# Minibinder designs against ferredoxin III

Target, bacterial ferredoxin III: MDAENVFTGATRGGTKWIPQFAIELDESTCIGCGRCYKVCPRDVLTIVQRAMDDSADFDDDDDDDFDDDEDDSDNSFMTLSNPMDCIGCEACSRVCPKKCFTHAPEPLAA

Starting binder, 82 residues: GKYDELADGLAEAVEVIAESFDDEDELEAVAEVLIDAFKDKFADNGLADEFEKAADKASEVASKYGDKGKIVIDILEDIASQ

The two are predicted to dock like this:
């Protein structure tokens, strides 16, 4: 499974590597810390606010913390809005304190 | 502002990869693509001239991680000088 049927990257020095693209984010496990968003150099992730409606969502009982008055202040979570923009660096999963991410190499279509 | 957000993101990103990757060849590859992508993100936000300053800050952070940190620092300097 090394470099035969998956997308392979190369550094300027010619070192080959297999990018591990974010394919899934467990939103129920996410605590909304935003670290993954900050370390991602692409537009892969989007912050989603829970309290858009009248606390009828998952209520104020989300996880360890729940929001207060500002919808996305303490009760936000991350979603993979543009996974196709991922470069496969895994920085997001390595910074995530809850290990919300699943990564995989991208099958090569050609 | 936006500079602070991007600079903090770059610094944390290089720190986490320098800390967590075991294979130095893989670290080098990941760091190069990550740092280059951050350079593009700075440029897309009108901060191309500020990238070198952010890279210097990220290098200070990476310096705490020994040989892996040096790999990341070399890539930061190389990409920032371009």
């Amino acid at each position: 499974m090394d470099a035969e049927n998956v997308f392979t990257g190369a550094t300027r020095g010619g070192t080959k590597w297999i990018p591990q693209f974010a394919i899934e984010l467990d939103e129920s496990t996410c605590i909304g810390c935003g670290r993954c968003y900050k370390v991602c150099p692409r537009d892969v992730l989007t912050i989603v606010q829970r309290a858009m409606d009248d606390s009828a969502d998952f209520d104020d009982d989300d996880d360890d913390d729940f929001d207060d008055d500002e919808d996305d202040s303490d009760n936000s979570f991350m979603t993979l809005s543009n996974p196709m923009d991922c470069i496969g660096c895994e920085a997001c999963s390595r910074v995530c304190p809850k290990k919300c991410f699943t990564h995989a190499p991208e099958p090569l279509a050609a | 502002g936006k500079y602070d957000e991007l600079a903090d993101g770059l610094a944390e990103a290089v720190e986490v990869i320098a800390e967590s990757f075991d294979d130095e060849d893989e670290l080098e590859a990941v760091a190069e693509v990550l740092i280059d992508a951050f350079k593009d993100k700075f440029a897309d936000n009108g901060l191309a001239d500020e990238f070198e300053k952010a890279a210097d800050k990220a290098s200070e952070v990476a310096s705490k991680y020994g040989d892996k940190g040096k790999i990341v620092i070399d890539i930061l300097e190389d990409i920032a000088s371009q």

The binder's first helix lies against target residues Arg35, Val39, Ala91, Arg94 and Val95. Its second helix runs from the target's Thr11, Arg12 and Trp17 across Ile87 and Cys89 to Pro41.

All structures and binding effects here come from computation rather than experiment. Each design makes replacements in the template, the best binder so far, and is compared with it.

## Phe38→Met

Phe38, in the binder's second helix, rests on the target's Val39 and Pro41. With methionine, expected affinity is about the same, and the template stays. Met38 keeps only Pro41, which binder Leu34 stops touching. A flexible hydrophobic chain seems an adequate substitute for the ring.

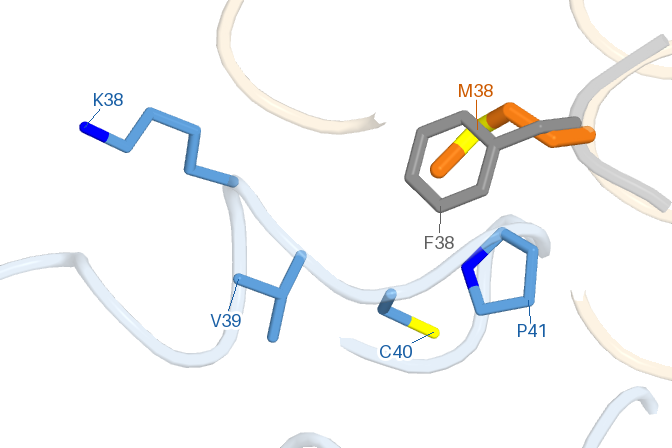
Phe38→Met beside target Val39 and Pro41, with the old side chain gray, the new one orange and target residues blue. Throughout, dashed lines are the polar contacts of just the one model drawn; a bond that most other predictions lack is treated as absent in the text.

## Ala13→Met

Ala13, in the first helix, sits against target Val39. This replacement is expected to reduce affinity and is dropped. Methionine finds no partner beyond that same valine, so its bulk may simply crowd a spot that a methyl group already fills.

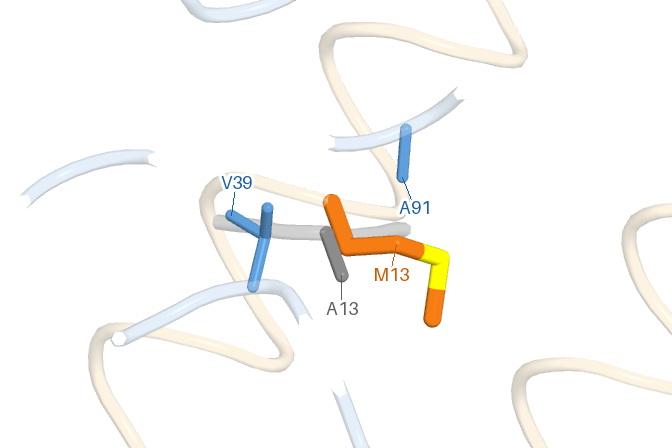
Ala13→Met with target Val39 and Ala91.

## Gly9→Trp

Gly9, one turn earlier, only grazes the target's Lys38 and Val39. Predicted affinity falls with tryptophan. The ring meets target Tyr37 and Lys38, but binder Ser20 loses a hydrogen bond to target Arg94, perhaps because the added bulk shifts the helix.

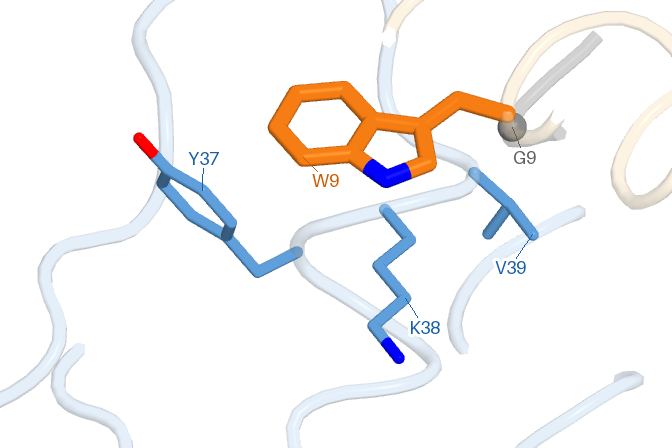
Gly9→Trp near target Tyr37, Lys38 and Val39.

## Ser20→Gln

Ser20 ends the first helix and holds target Arg94 through packing and hydrogen bonds, one involving the backbone. Glutamine is expected to make little difference and is not adopted. The backbone bond goes, as does binder Glu32's salt bridge to target Arg12. Gln20 still contacts and hydrogen-bonds to Arg94, which may be enough.

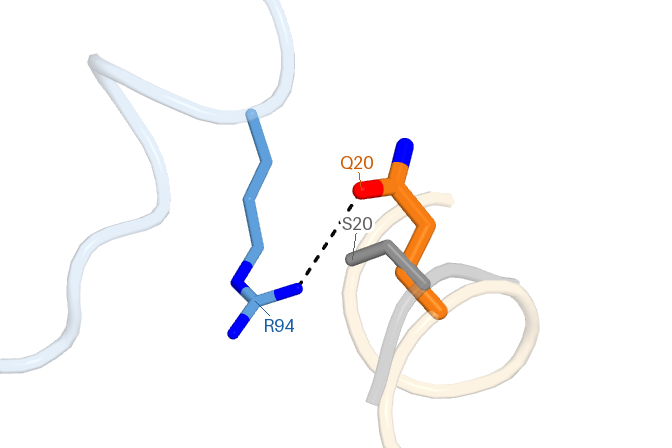
Ser20→Gln next to target Arg94.

## Val16→Ile and Glu32→Tyr

Val16, in the first helix, nestles among target Ala91, Arg94 and Val95. Glu32, in the second, touches target Thr11 and Arg12, forming a salt bridge and a hydrogen bond to the arginine's backbone. The pair leaves expected affinity roughly level, so the template stands. Ile16 keeps all three partners, while Tyr32 has no lasting contact. Either Glu32 is dispensable or the larger isoleucine offsets its loss.

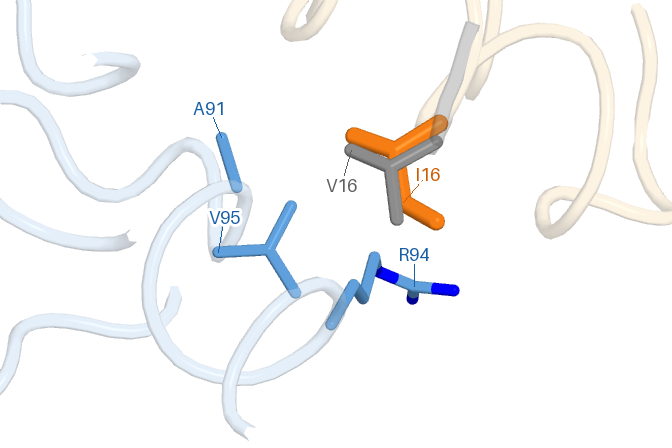
Val16→Ile among target Ala91, Arg94 and Val95.

## Glu12→Phe and Lys41→Ile

The binder's Glu12 pairs with target Arg35 and touches Val39 and Val95. Its Lys41 lies on target Pro41 and hydrogen-bonds to the Cys40 backbone. Together the replacements are expected to reduce affinity. Phe12 adds target Lys38 and Ile41 stays on the proline, but both polar bonds vanish, and binder Val16, Ser20 and Phe38 each lose a contact. Hydrophobic packing apparently cannot compensate, though the two effects are not separable.

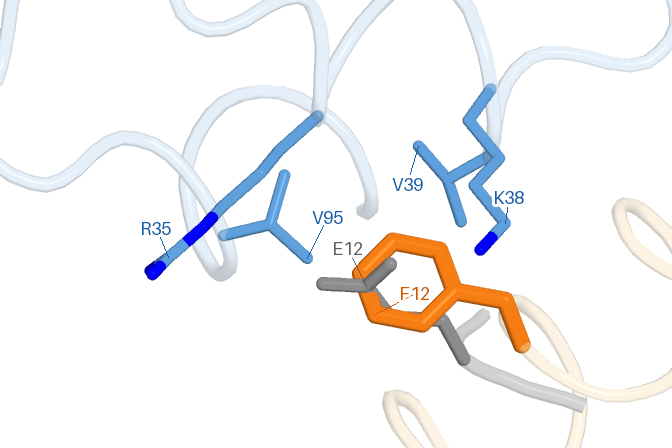
Glu12→Phe with target Arg35, Lys38, Val39 and Val95.

## Glu32→Asp and Ala37→Leu

Glu32 engages target Thr11 and Arg12, while Ala37, further along the second helix, touches Pro41. Lower affinity is predicted for this design. Asp32 keeps the charge but hardly reaches Arg12, and Leu37 extends to target Arg42 and Ile87. The shorter acid, crowding by leucine, or both could be responsible.

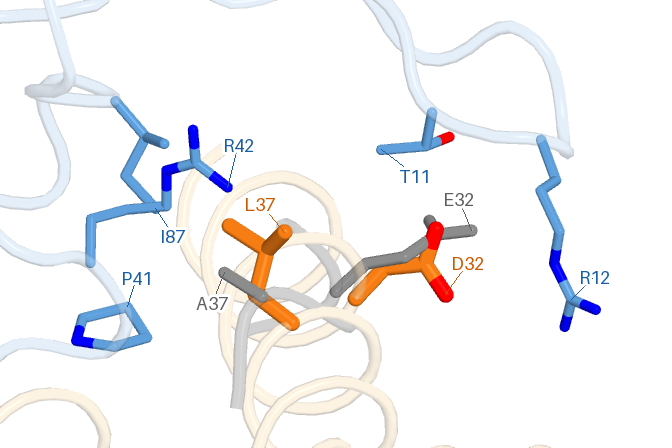
Glu32→Asp and Ala37→Leu with target Thr11, Arg12, Pro41, Arg42 and Ile87.

## Asp25→Lys

Asp25, early in the second helix, just brushes target Thr15. Reversing its charge has no clear effect on expected affinity, and the template is retained. Lysine is equally loosely engaged, suggesting that charge matters little at this edge.

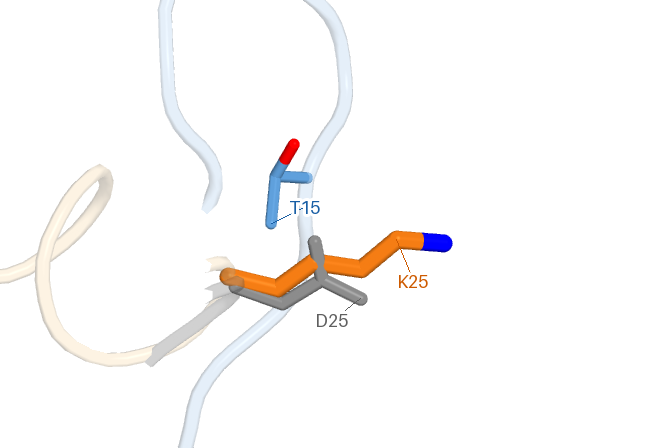
Asp25→Lys near target Thr15.

## Ala29→Asp and Phe38→Ile

Ala29, in the second helix, leans on target Trp17, and Phe38 covers Val39 and Pro41. The combination is expected to weaken binding. Asp29 touches target Thr11 instead, and Ile38 keeps only Pro41. Binder Glu12 and Leu34 gain contacts, but Val30 leaves the target tryptophan and Ser20 loses a hydrogen bond. A carboxylate may suit this aromatic patch poorly, although isoleucine could also contribute.

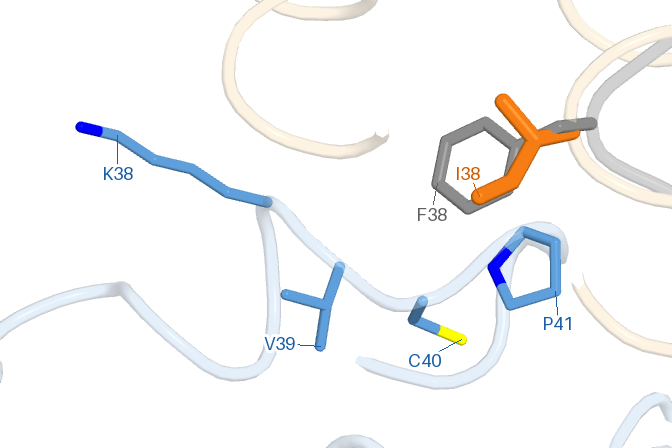
Phe38→Ile beside target Val39 and Pro41.

## Gly9→Val and Glu32→Thr

Gly9 skims target Lys38 and Val39, and Glu32 bonds to Arg12. Expected affinity declines, leaving the template unchanged. Val9 meets Lys38, Thr32 touches Arg12 without the polar bonds, and binder Glu28 reaches target Thr11. As with Trp9, Ser20 loses a hydrogen bond to target Arg94, hinting that bulk at position 9 disturbs the helix, but threonine may share the cost.

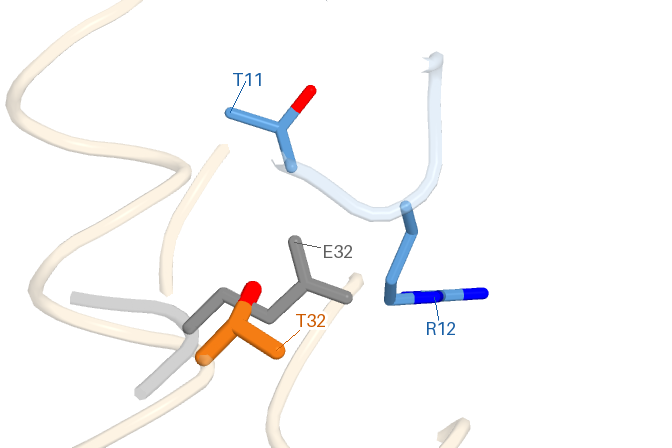
Glu32→Thr with target Thr11 and Arg12.

## Ala29→Gly

Ala29 presents its methyl group to target Trp17. Removing it is expected to enhance affinity, and this design becomes the template. Gly29 makes only glancing contact with Thr11 and Trp17, while binder Glu28 now rests on Thr11. Glycine usually destabilizes helices, but here it may let the helix settle closer to the target.

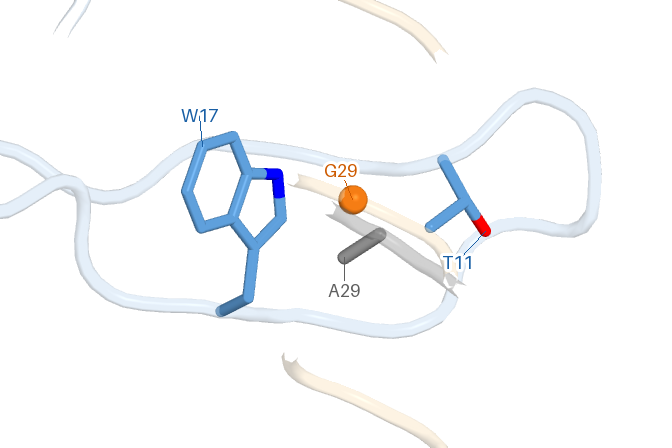
Ala29→Gly facing target Thr11 and Trp17.

## Asp25→Asn and Phe38→Trp

In the new template, Asp25 lies against target Thr15, and Phe38 still covers Val39 and Pro41. Predicted affinity rises, so both replacements are carried forward. Asn25 stays on Thr15. Trp38 keeps both partners and adds a hydrogen bond to the Val39 backbone, which phenylalanine's ring cannot donate. Binder Val16 regains target Ala91, and Lys41 recovers its bond to target Cys40. Tryptophan is a plausible contributor, but it is never tested alone.

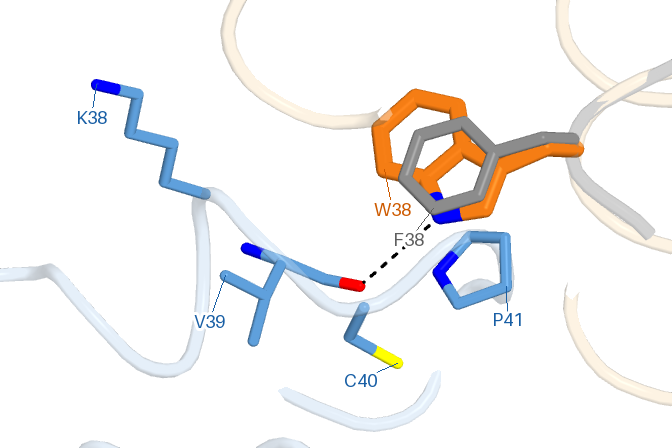
Phe38→Trp with target Lys38, Val39, Cys40 and Pro41.

## Val16→Ala and Ala37→Val

Val16 fills the space by target Ala91, Arg94 and Val95, and Ala37 sits on Pro41. This pair is expected to reduce affinity and is discarded. Ala16 scarcely reaches its three partners, while Val37, like leucine earlier, spreads to target Arg42 and Ile87. Lost packing at one position and excess bulk at the other are both reasonable explanations.

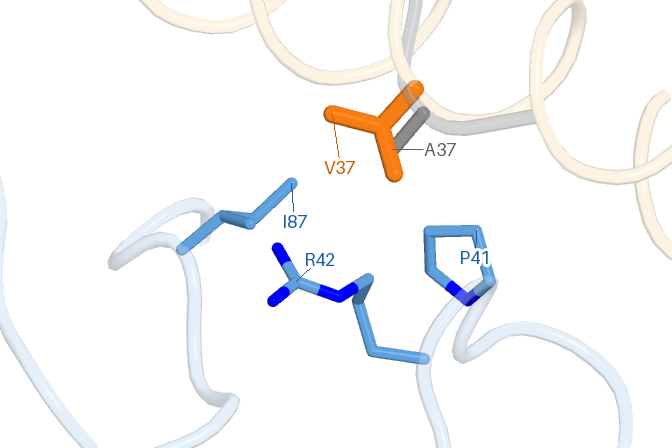
Ala37→Val with target Pro41, Arg42 and Ile87.

## Asn25→Asp and Gly29→Ala

Asn25 contacts target Thr15, and Gly29 lightly meets Thr11 and Trp17. Restoring the starting residues lowers expected affinity, so the template holds. Ala29 returns to Trp17 and Asp25 loosens from Thr15, although binder Glu26 is no longer close to the like-charged target Glu90. The result agrees with the earlier preference for glycine, without isolating it.

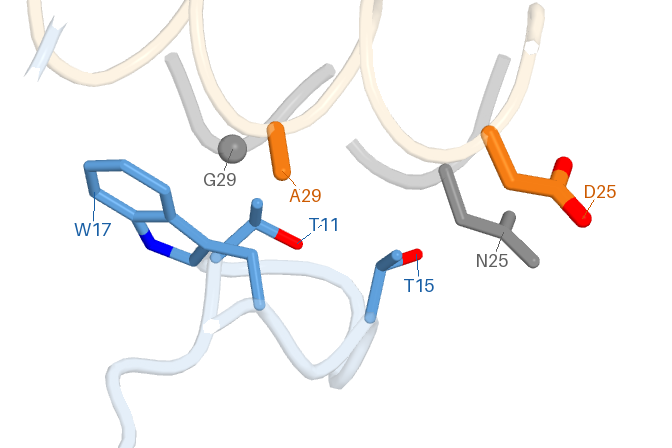
Asn25→Asp and Gly29→Ala near target Thr11, Thr15 and Trp17.

## Glu24→Leu and Asp78→Gly

Glu24, in the second helix, has no persistent target contact, whereas Asp78, in the fourth, forms a salt bridge with target Arg12. The replacements are expected to enhance affinity, and both enter the template. Neither new residue holds onto the target, so the contacts do not explain the gain. Removing two negative charges might ease repulsion from this acidic protein.

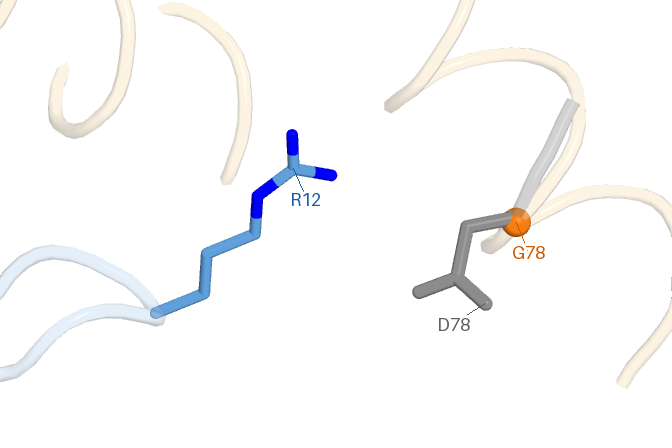
Asp78→Gly near target Arg12.

## Leu34→Val

Leu34, midway along the second helix, spans the target's Pro41 and Cys89. Valine is expected to reduce affinity sharply and is not kept. It touches Cys89 but loses Pro41, while binder Trp38 picks up target Cys40. The shorter side chain probably leaves a central gap, and its branching near the backbone also suits a helix less well.

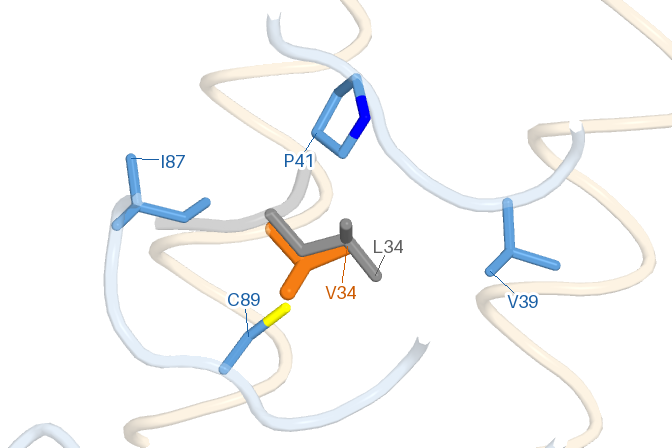
Leu34→Val with target Val39, Pro41, Ile87 and Cys89.

## The resulting binder

The best design overall carries Glu24→Leu, Asp25→Asn, Ala29→Gly, Phe38→Trp and Asp78→Gly. Its expected affinity is far above the starting binder's, and its interface is modelled with confidence.

Final sequence: GKYDELADGLAEAVEVIAESFDDLNELEGVAEVLIDAWKDKFADNGLADEFEKAADKASEVASKYGDKGKIVIDILEGIASQ

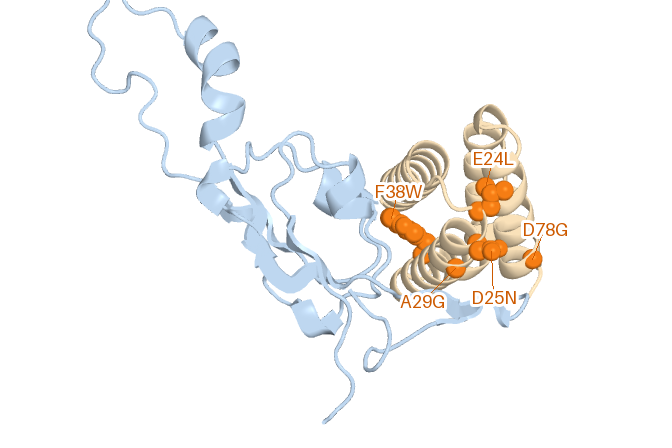
The final complex, with the target pale blue, the binder pale orange and side chains that differ from the start as orange spheres.

## What the target wants

The predictions favor a hydrophobic second helix, with binder Val30, Val33 and Leu34 covering target Trp17, Ile87, Cys89 and Pro41. Leucine at 34 and glycine at 29 have the clearest support. Tryptophan at 38 offers both packing and a hydrogen bond at target Val39, with Lys41 bonding to the neighbouring Cys40.

On the first helix, they favor small residues at 9 and 13, valine or isoleucine at 16, an acid at 12 for target Arg35 and Lys38, and a polar residue at 20 for target Arg94. Salt bridges to target Arg12 appear optional, since the final design has none.

They argue against shortening Leu34 or adding bulk at 9 or 13. On evidence from paired replacements only, they also discourage enlarging Ala37, shrinking Val16 or Glu32, placing an acid at 29, and making positions 12 and 41 hydrophobic.